# Interface mutations in a minibinder against a TetR-family regulator

A histidine sat in the middle of the target site, on a helix with leucine, alanine and valine to one side of it and arginine, phenylalanine and lysine to the other. The target was a putative TetR-family transcriptional regulator from Leptospiraceae, and the binder was an 85-residue helical miniprotein. All structures and binding effects were predicted by computation, and nothing was measured experimentally.

Target sequence: MRKNTYHHGDLKNSIIKSCHKLLQKKGMTDFSLREVAHLSGVSHAAVYRHFQHKDEVLEILSAIGFDRLASLQKKVAKDKKNPDEYFVKLGLVYIQFALKNPNYYKLMFQTKREKESKDLKRSKLKSYAVLVHGCRFFLKAKKRKENHRSFALMSWSLVHGFSNLSLETNFPISEGKRLNQTQIELAETMLRFAT

Starting binder: SDDDLEALSKKLRKEVKALLKKVKKLAAKSEKNGGDDEFEFDKVKEMIAVAESEIDDDPDWLKDALELLKEAREALKKIEKAIKQ

Co-folded model of the target and the binder:
């Protein structure tokens, strides 16, 4: 039996919350808009009124992922008195995000799309800009001369590569499906090579 | 003072919005003229996005953000001249 809850609140946000839960639980390939309707307590038609296709939902969730990552990295700004610790923490936040939210991470970085929405492009650009700013701050604080865009690309490659290795291989950073102290210590060691 | 930094931050946020609007206008004009300035517009958008992140960060970075926005403005002026030719 379908519930008519969209009259009493922000139905779109409620549907997105259900999509978030299903993505985290089942991954991007295994959930359906029908399941979203059931979890939200609304009709299938009500879901389709907001989202024509599952891919539209996946783009919105991807944008939320990038916005969340940017937000988490901005909070590191509280540690700027020690530039080395700031840089390491900036990278650890990325890695911890990926390991705690593997289905979001995979959705955000799956292979190229022919077209991306303007909102997704904007969220991706904002997330990248937070990384570039952090690297500009670090290089300036350390009086280092590296090109900041090249340094940001290197730094991103380090954390992206570590995250993928942790999620897609057994050695040694995939010992379990959970974060462990050894993974964090290895990530920290890797990041300190750049300081 | 804190009031001066707040006023500067507000001014720079207004400039971010104005520059993004100009990017949109010039990109549309460039596309109509058959231009291929997408890479140059992407570099400008990147500068503006980094400046916005620095404005959000703390007052010590408002000068750095201002310098990035000046660079973005100059880059847009060069693109605008190229479009007119």
């Amino acid at each position: 039996m379908r519930k008519n809850t969209y009259h009493h609140g922000d139905l779109k946000n409620s549907i997105i919350k259900s999509c978030h839960k299903l993505l985290q639980k089942k991954g991007m390939t295994d959930f359906s808009l029908r399941e979203v309707a059931h979890l939200s307590g609304v009709s299938h038609a009500a879901v389709y009124r907001h989202f024509q296709h599952k891919d539209e939902v996946l783009e919105i969730l991807s944008a939320i992922g990038f916005d969340r990552l940017a937000s988490l990295q901005k909070k590191v700004a509280k540690d700027k008195k020690n530039p080395d610790e700031y840089f390491v923490k900036l990278g650890l936040v990325y890695i911890q995000f990926a390991l705690k939210n593997p289905n979001y991470y995979k959705l955000m970085f799956q292979t190229k799309r022919e077209k991306e929405s303007k909102d997704l492009k904007r969220s991706k650009l904002k997330s990248y800009a937070v990384l570039v700013h952090g690297c500009r701050f670090f290089l300036k604080a350390k009086k280092r001369k590296e090109n900041h865009r090249s340094f940001a690309l290197m730094s991103w490659s380090l954390v992206h590569g570590f995250s993928n290795l942790s999620l897609e291989t057994n050695f040694p950073i995939s010992e379990g499906k959970r974060l462990n102290q050894t993974q964090i210590e290895l990530a920290e060691t890797m990041l300190r090579f750049a300081t | 003072s804190d009031d001066d930094l707040e006023a500067l931050s507000k001014k720079l946020r207004k400039e971010v919005k104005a520059l993004l609007k100009k990017v949109k206008k010039l990109a549309a004009k460039s596309e109509k003229n058959g231009g291929d300035d997408e890479f140059e517009f992407d570099k400008v958008k990147e500068m503006i996005a980094v400046a916005e992140s620095e404005i959000d960060d703390d007052p010590d970075w408002l000068k750095d953000a201002l310098e990035l926005l000046k660079e973005a403005r100059e880059a847009l002026k060069k693109i605008e001249k190229a479009i007119k030719q």

In the starting model, binder E46, A49 and V50 on helix 2 lay along the target from L125 to H133, while binder E54 and D57 hydrogen-bonded to that histidine. From helix 3, binder W61, D64 and L68 covered the target from H133 to K140. Each variant was made from, and compared with, the best design at that point, called the parent.

## E54V

Predicted affinity fell when binder E54 became valine. The glutamate had rested against target H133, hydrogen-bonded to it and formed a salt bridge with target R136. The variant could not be placed reliably on the target, so its contacts were unknown, but valine can make neither polar interaction, which probably explained the loss. The starting design remained the parent.

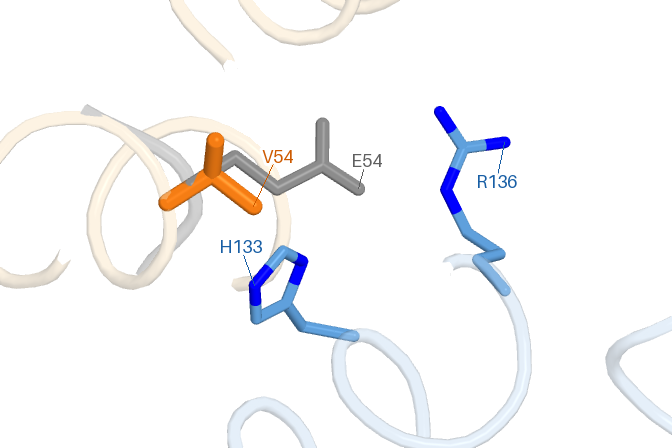
E54V laid onto the parent's pose, with the old side chain in gray, the new one in orange, and target H133 and R136 in blue. These views use one predicted model apiece and draw its polar contacts as dashes; the discussion ignores those that don't recur across predictions.

## W61R

The W61R mutation in binder helix 3 was predicted to be damaging. The tryptophan had lain against the rings of target H133 and F137, and no dependable binding mode emerged with arginine. The mutation likely gave up aromatic packing, and may also have brought an unwelcome positive charge near target R136 and K140.

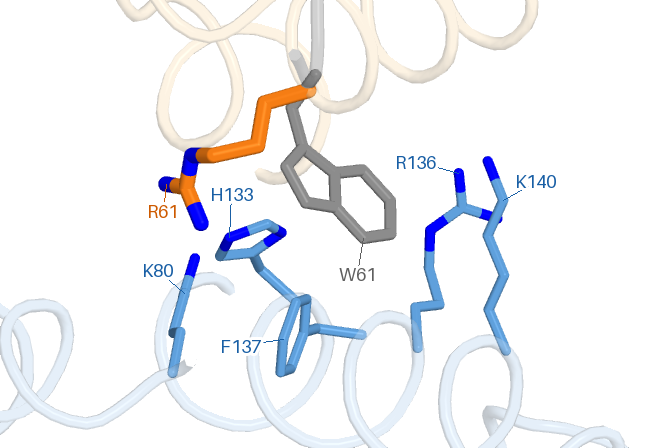
W61R overlaid on the parent's pose, with target K80, H133, R136, F137 and K140.

## E46D

Shortening binder E46 to aspartate lowered predicted affinity. In the parent, this helix 2 glutamate leaned on target Y128 and paired with target R149; the variant's placement was uncertain. Because the charge was unchanged, the result suggested that reach mattered, although aspartate's weaker preference for helices could also have contributed.

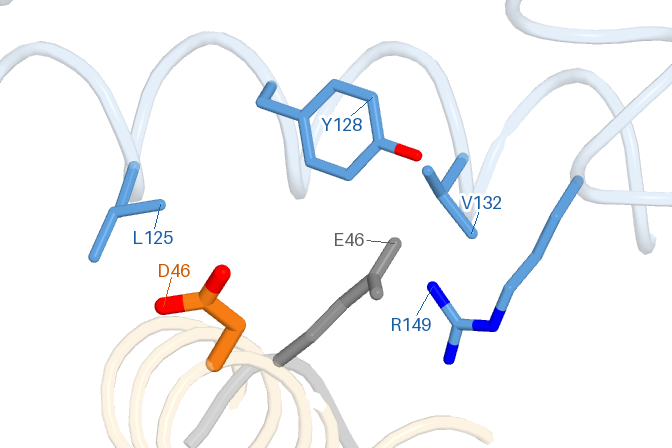
E46D with target L125, Y128, V132 and R149.

## V50A

With alanine in place of binder V50, predicted affinity fell. The valine had fitted against target A129, V132 and H133, near the middle of the site. No trustworthy complex was obtained for the variant, but removing the valine's methyl groups plausibly left this largely nonpolar patch poorly covered.

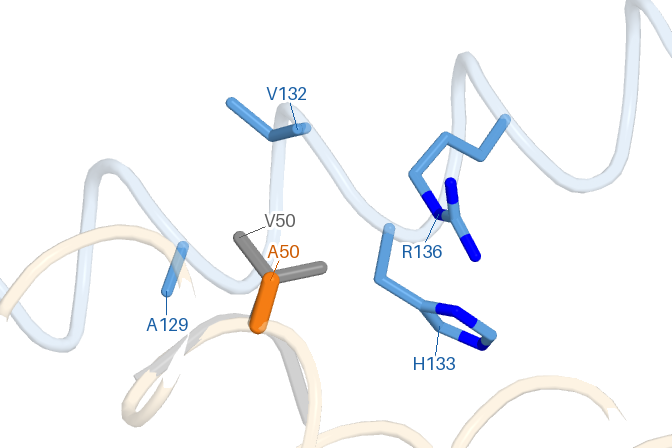
V50A superposed on the parent's pose, with target A129, V132, H133 and R136.

## D56W

Replacing binder D56 with tryptophan was predicted to be damaging. The aspartate, late in helix 2, had formed a salt bridge with target K74. The variant's position was unresolved, so the loss of that charge pair could not be separated from the difficulty of accommodating a bulky ring.

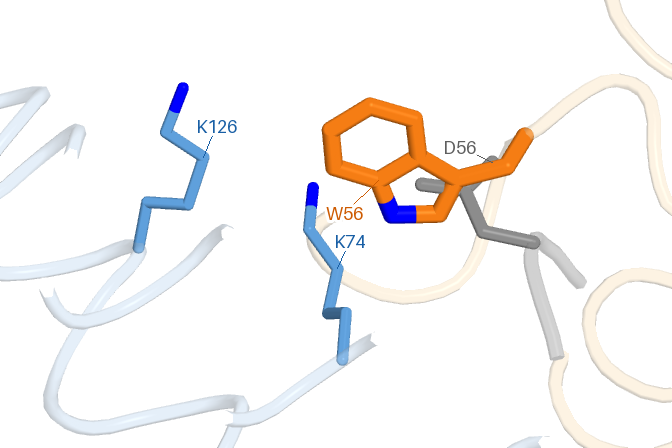
D56W with target K74 and K126.

## W61S

Serine at binder position 61 reduced predicted affinity. It was too small to replace the tryptophan's contact with target H133 and F137, and the variant had no well-defined binding mode. Since a small neutral residue and a long positive one both fared worse, loss of the aromatic ring was the simplest shared explanation.

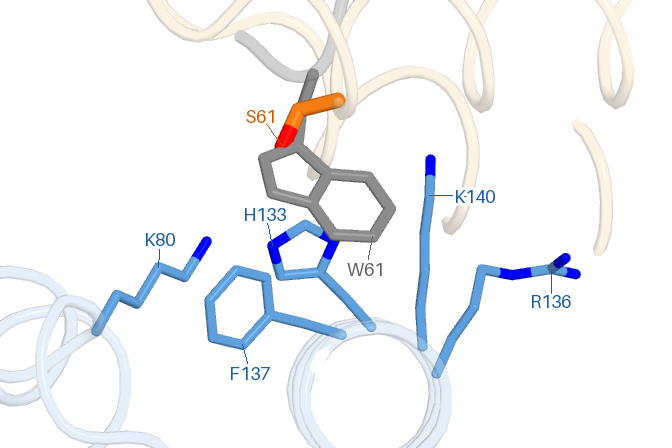
W61S with target K80, H133, R136, F137 and K140.

## D64T

Predicted affinity dropped with the D64T mutation in binder helix 3. The aspartate had paired with target K140, and the variant's contacts could not be assigned with confidence. Threonine lacks the charge for that salt bridge and is also a modest helix former, so either property may have been responsible.

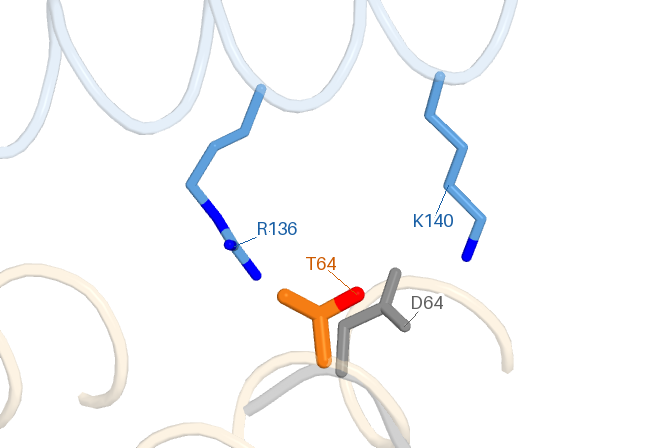
D64T laid onto the parent's pose, with target R136 and K140.

## L68Q

Exchanging binder L68 for glutamine was predicted to be damaging. The leucine had rested against target R136, a residue whose long side chain offers a packing surface as well as a charge. The variant gave no reliable complex, but a polar amide presumably suited that surface less well. The starting design was still the parent.

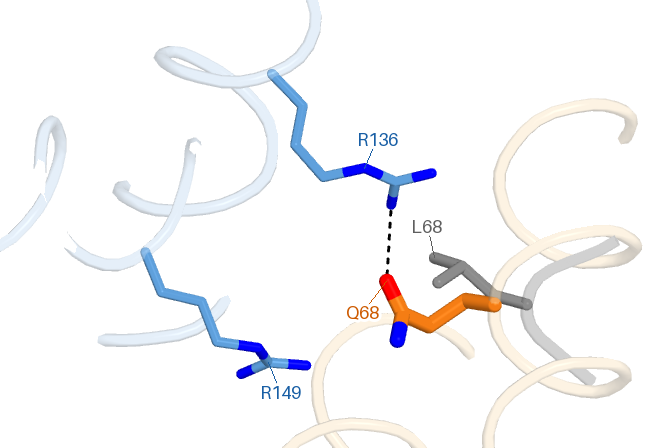
L68Q with target R136 and R149.

## S53V

Predicted affinity rose sharply when binder S53 became valine. The serine, on helix 2, had only grazed target K74, A129, V130 and H133, whereas valine settled against target L125, K126 and A129. Elsewhere, binder D57 gained a salt bridge with target K126, and binder E71 came to touch and hydrogen-bond to target H148.

A nonpolar side chain probably filled space that the small hydroxyl-bearing one had left open, seating the helix more firmly. This variant became the parent.

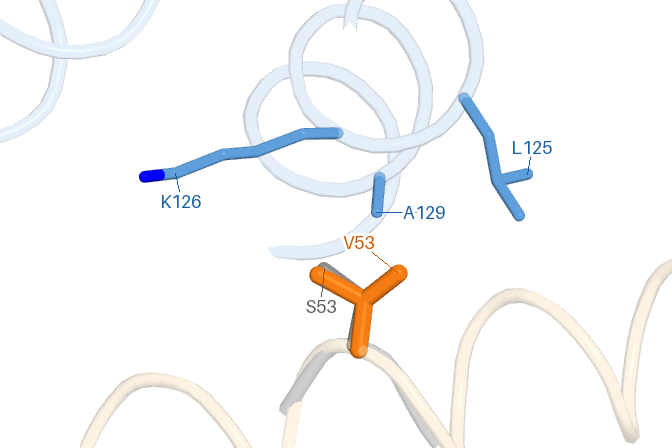
S53V with target L125, K126 and A129, the old binder laid onto the new pose.

## K45I

The K45I mutation in binder helix 2 was predicted to be advantageous. Lysine had made no lasting contact with the target, while isoleucine met target L125, and the binder shifted. Binder V53 left target L125 and gained contact with H133, binder E54 packed against the same histidine, and binder D57 paired with target K78. Packing was lost between binder E46 and target R149, and between binder V50 and target Y128.

Extending the hydrophobic face toward the target leucine was a likely source of the gain, though the rearrangement may have shared in it. The new parent carried S53V and K45I.

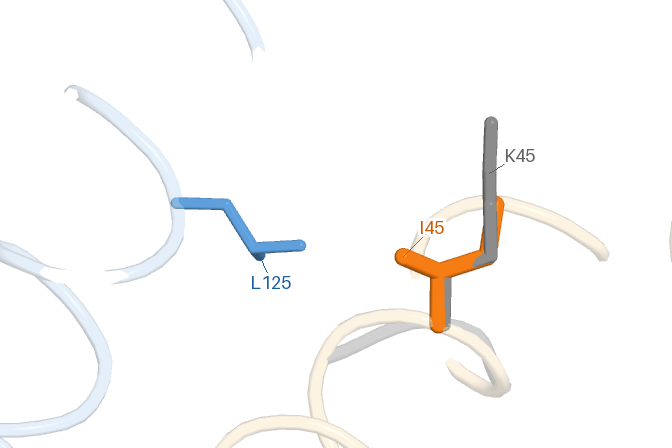
K45I with target L125, the old binder laid onto the new pose.

## S9A

Alanine in place of binder S9 was predicted to be tolerated, with essentially no change in affinity. Neither residue at this helix 1 position engaged the target consistently, and alanine's preference for helices brought no evident benefit. The mutation was not carried forward.

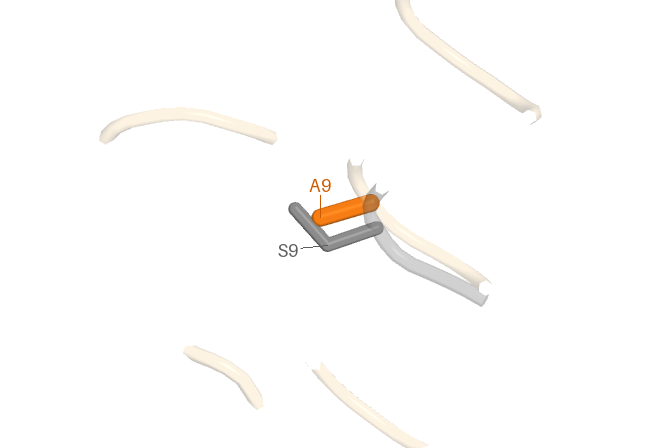
S9A, with no target residue close enough to be drawn.

## L68I

Changing binder L68 to isoleucine made predicted affinity fall steeply. Both isomers touched target R136, but the binder moved. Binder I45 lost target L125, binder V53 lost target H133, and binder D57 traded target K78 for K74. New salt bridges joined binder E67 to target K140 and binder E71 to target R136.

Isoleucine branches closer to the backbone, which may have repositioned helix 3 at the expense of helix 2 packing, a cost the added charge pairs apparently did not repay. Together with L68Q, this suggested that both shape and nonpolar character mattered. Leucine was retained.

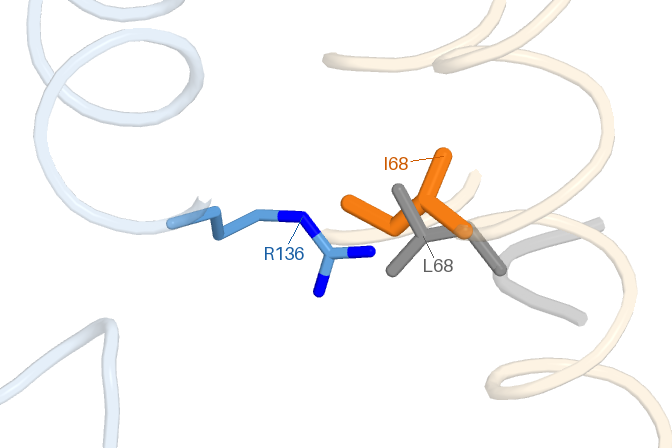
L68I with target R136.

## D37Y

Predicted affinity rose with tyrosine in place of binder D37. This loop position had no persistent target contact before or after, so the contacts did not explain the gain. An indirect effect on loop conformation or overall charge was possible but untested. D37Y joined S53V and K45I in the parent.

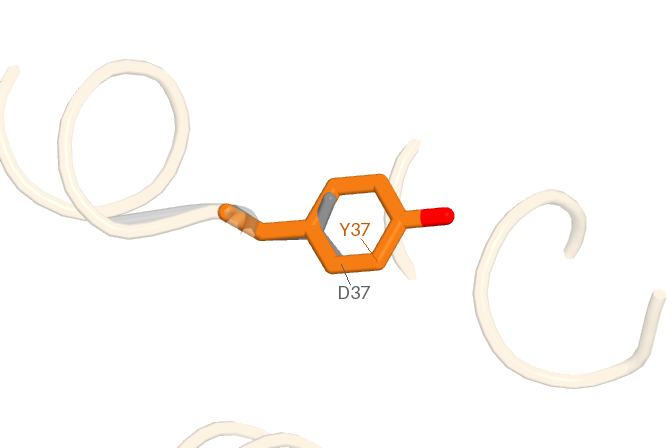
D37Y, with no target residue near enough to appear.

## A49I

The A49I mutation in binder helix 2 was predicted to be severely damaging. Alanine had touched target L125, and isoleucine reached both L125 and A129, so the contacts alone did not account for the loss. The helices may have approached too closely here to accept a large branched side chain without strain. The parent kept alanine.

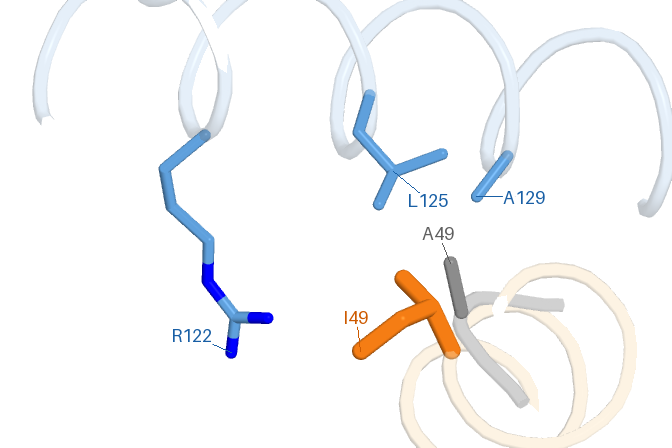
A49I with target R122, L125 and A129.

## E54D

Trimming binder E54 to aspartate lowered predicted affinity. Aspartate kept the hydrogen bond to target H133 and the salt bridge with target R136, but no longer lay against the histidine. Binder V50 gained contact with target R136 and binder D57 with target H133, while binder W61 lost target K140.

Read alongside E54V, the result suggested that glutamate supplied both an acidic tip and the length to pack against the ring. The parent was unchanged.

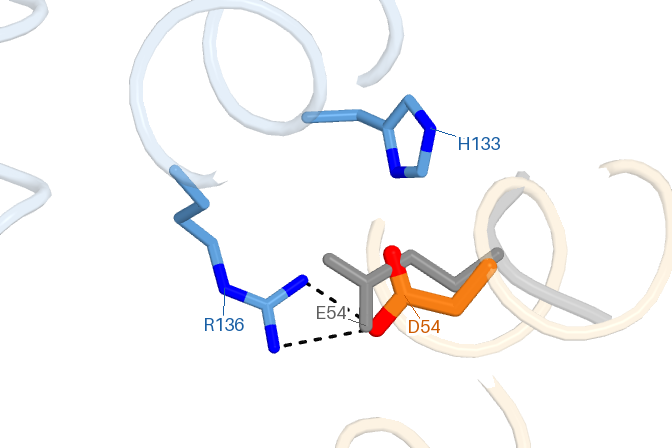
E54D with target H133 and R136.

## The resulting design

The best design carried D37Y, K45I and S53V, and its predicted affinity was far above that of the start.

Final binder: SDDDLEALSKKLRKEVKALLKKVKKLAAKSEKNGGDYEFEFDKVIEMIAVAEVEIDDDPDWLKDALELLKEAREALKKIEKAIKQ

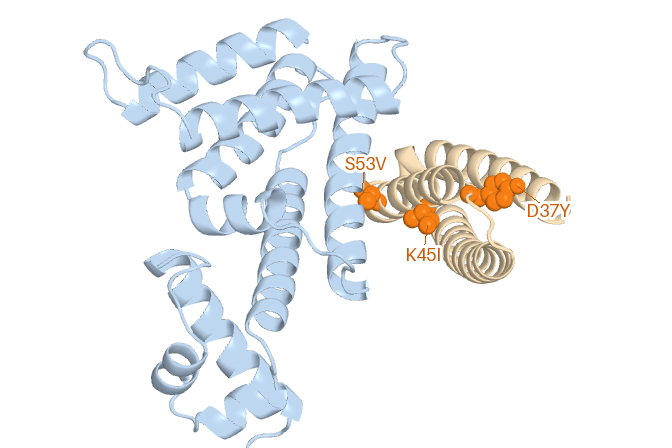
The whole final complex, with the target in pale blue, the binder in pale orange, and the side chains changed by D37Y, K45I and S53V as orange spheres.

## What this target wants from a binder

The predictions favored a nonpolar strip on binder helix 2, with each side chain sized to its place. Binder I45 and the small A49 met target L125, binder V50 covered target A129 and V132, and binder V53 ended against target A129, V130 and H133. On helix 3, they favored a large aromatic residue, binder W61, across target H133, R136, F137 and K140, and a leucine at binder position 68 against target R136.

Around this core, acidic side chains suited the target's basic rim. Binder E46 paired with target R149, E54 with R136, D57 with K78, D60 with K80 and D64 with K140, while binder E54 and D57 also hydrogen-bonded to target H133. Glutamate was preferred to aspartate at binder positions 46 and 54; positions 57 and 60 were never varied. Tyrosine was favored at binder position 37 for reasons that remained unclear.

The predictions argued against replacing the binder's acids at 54, 56 or 64 with the neutral residues tried, removing the ring at 61, shrinking V50, or putting glutamine or isoleucine at 68. They favored added hydrophobic surface where the original side chain had made little or no contact, at 45 and 53, and strongly disfavored it at 49, where alanine already reached the target.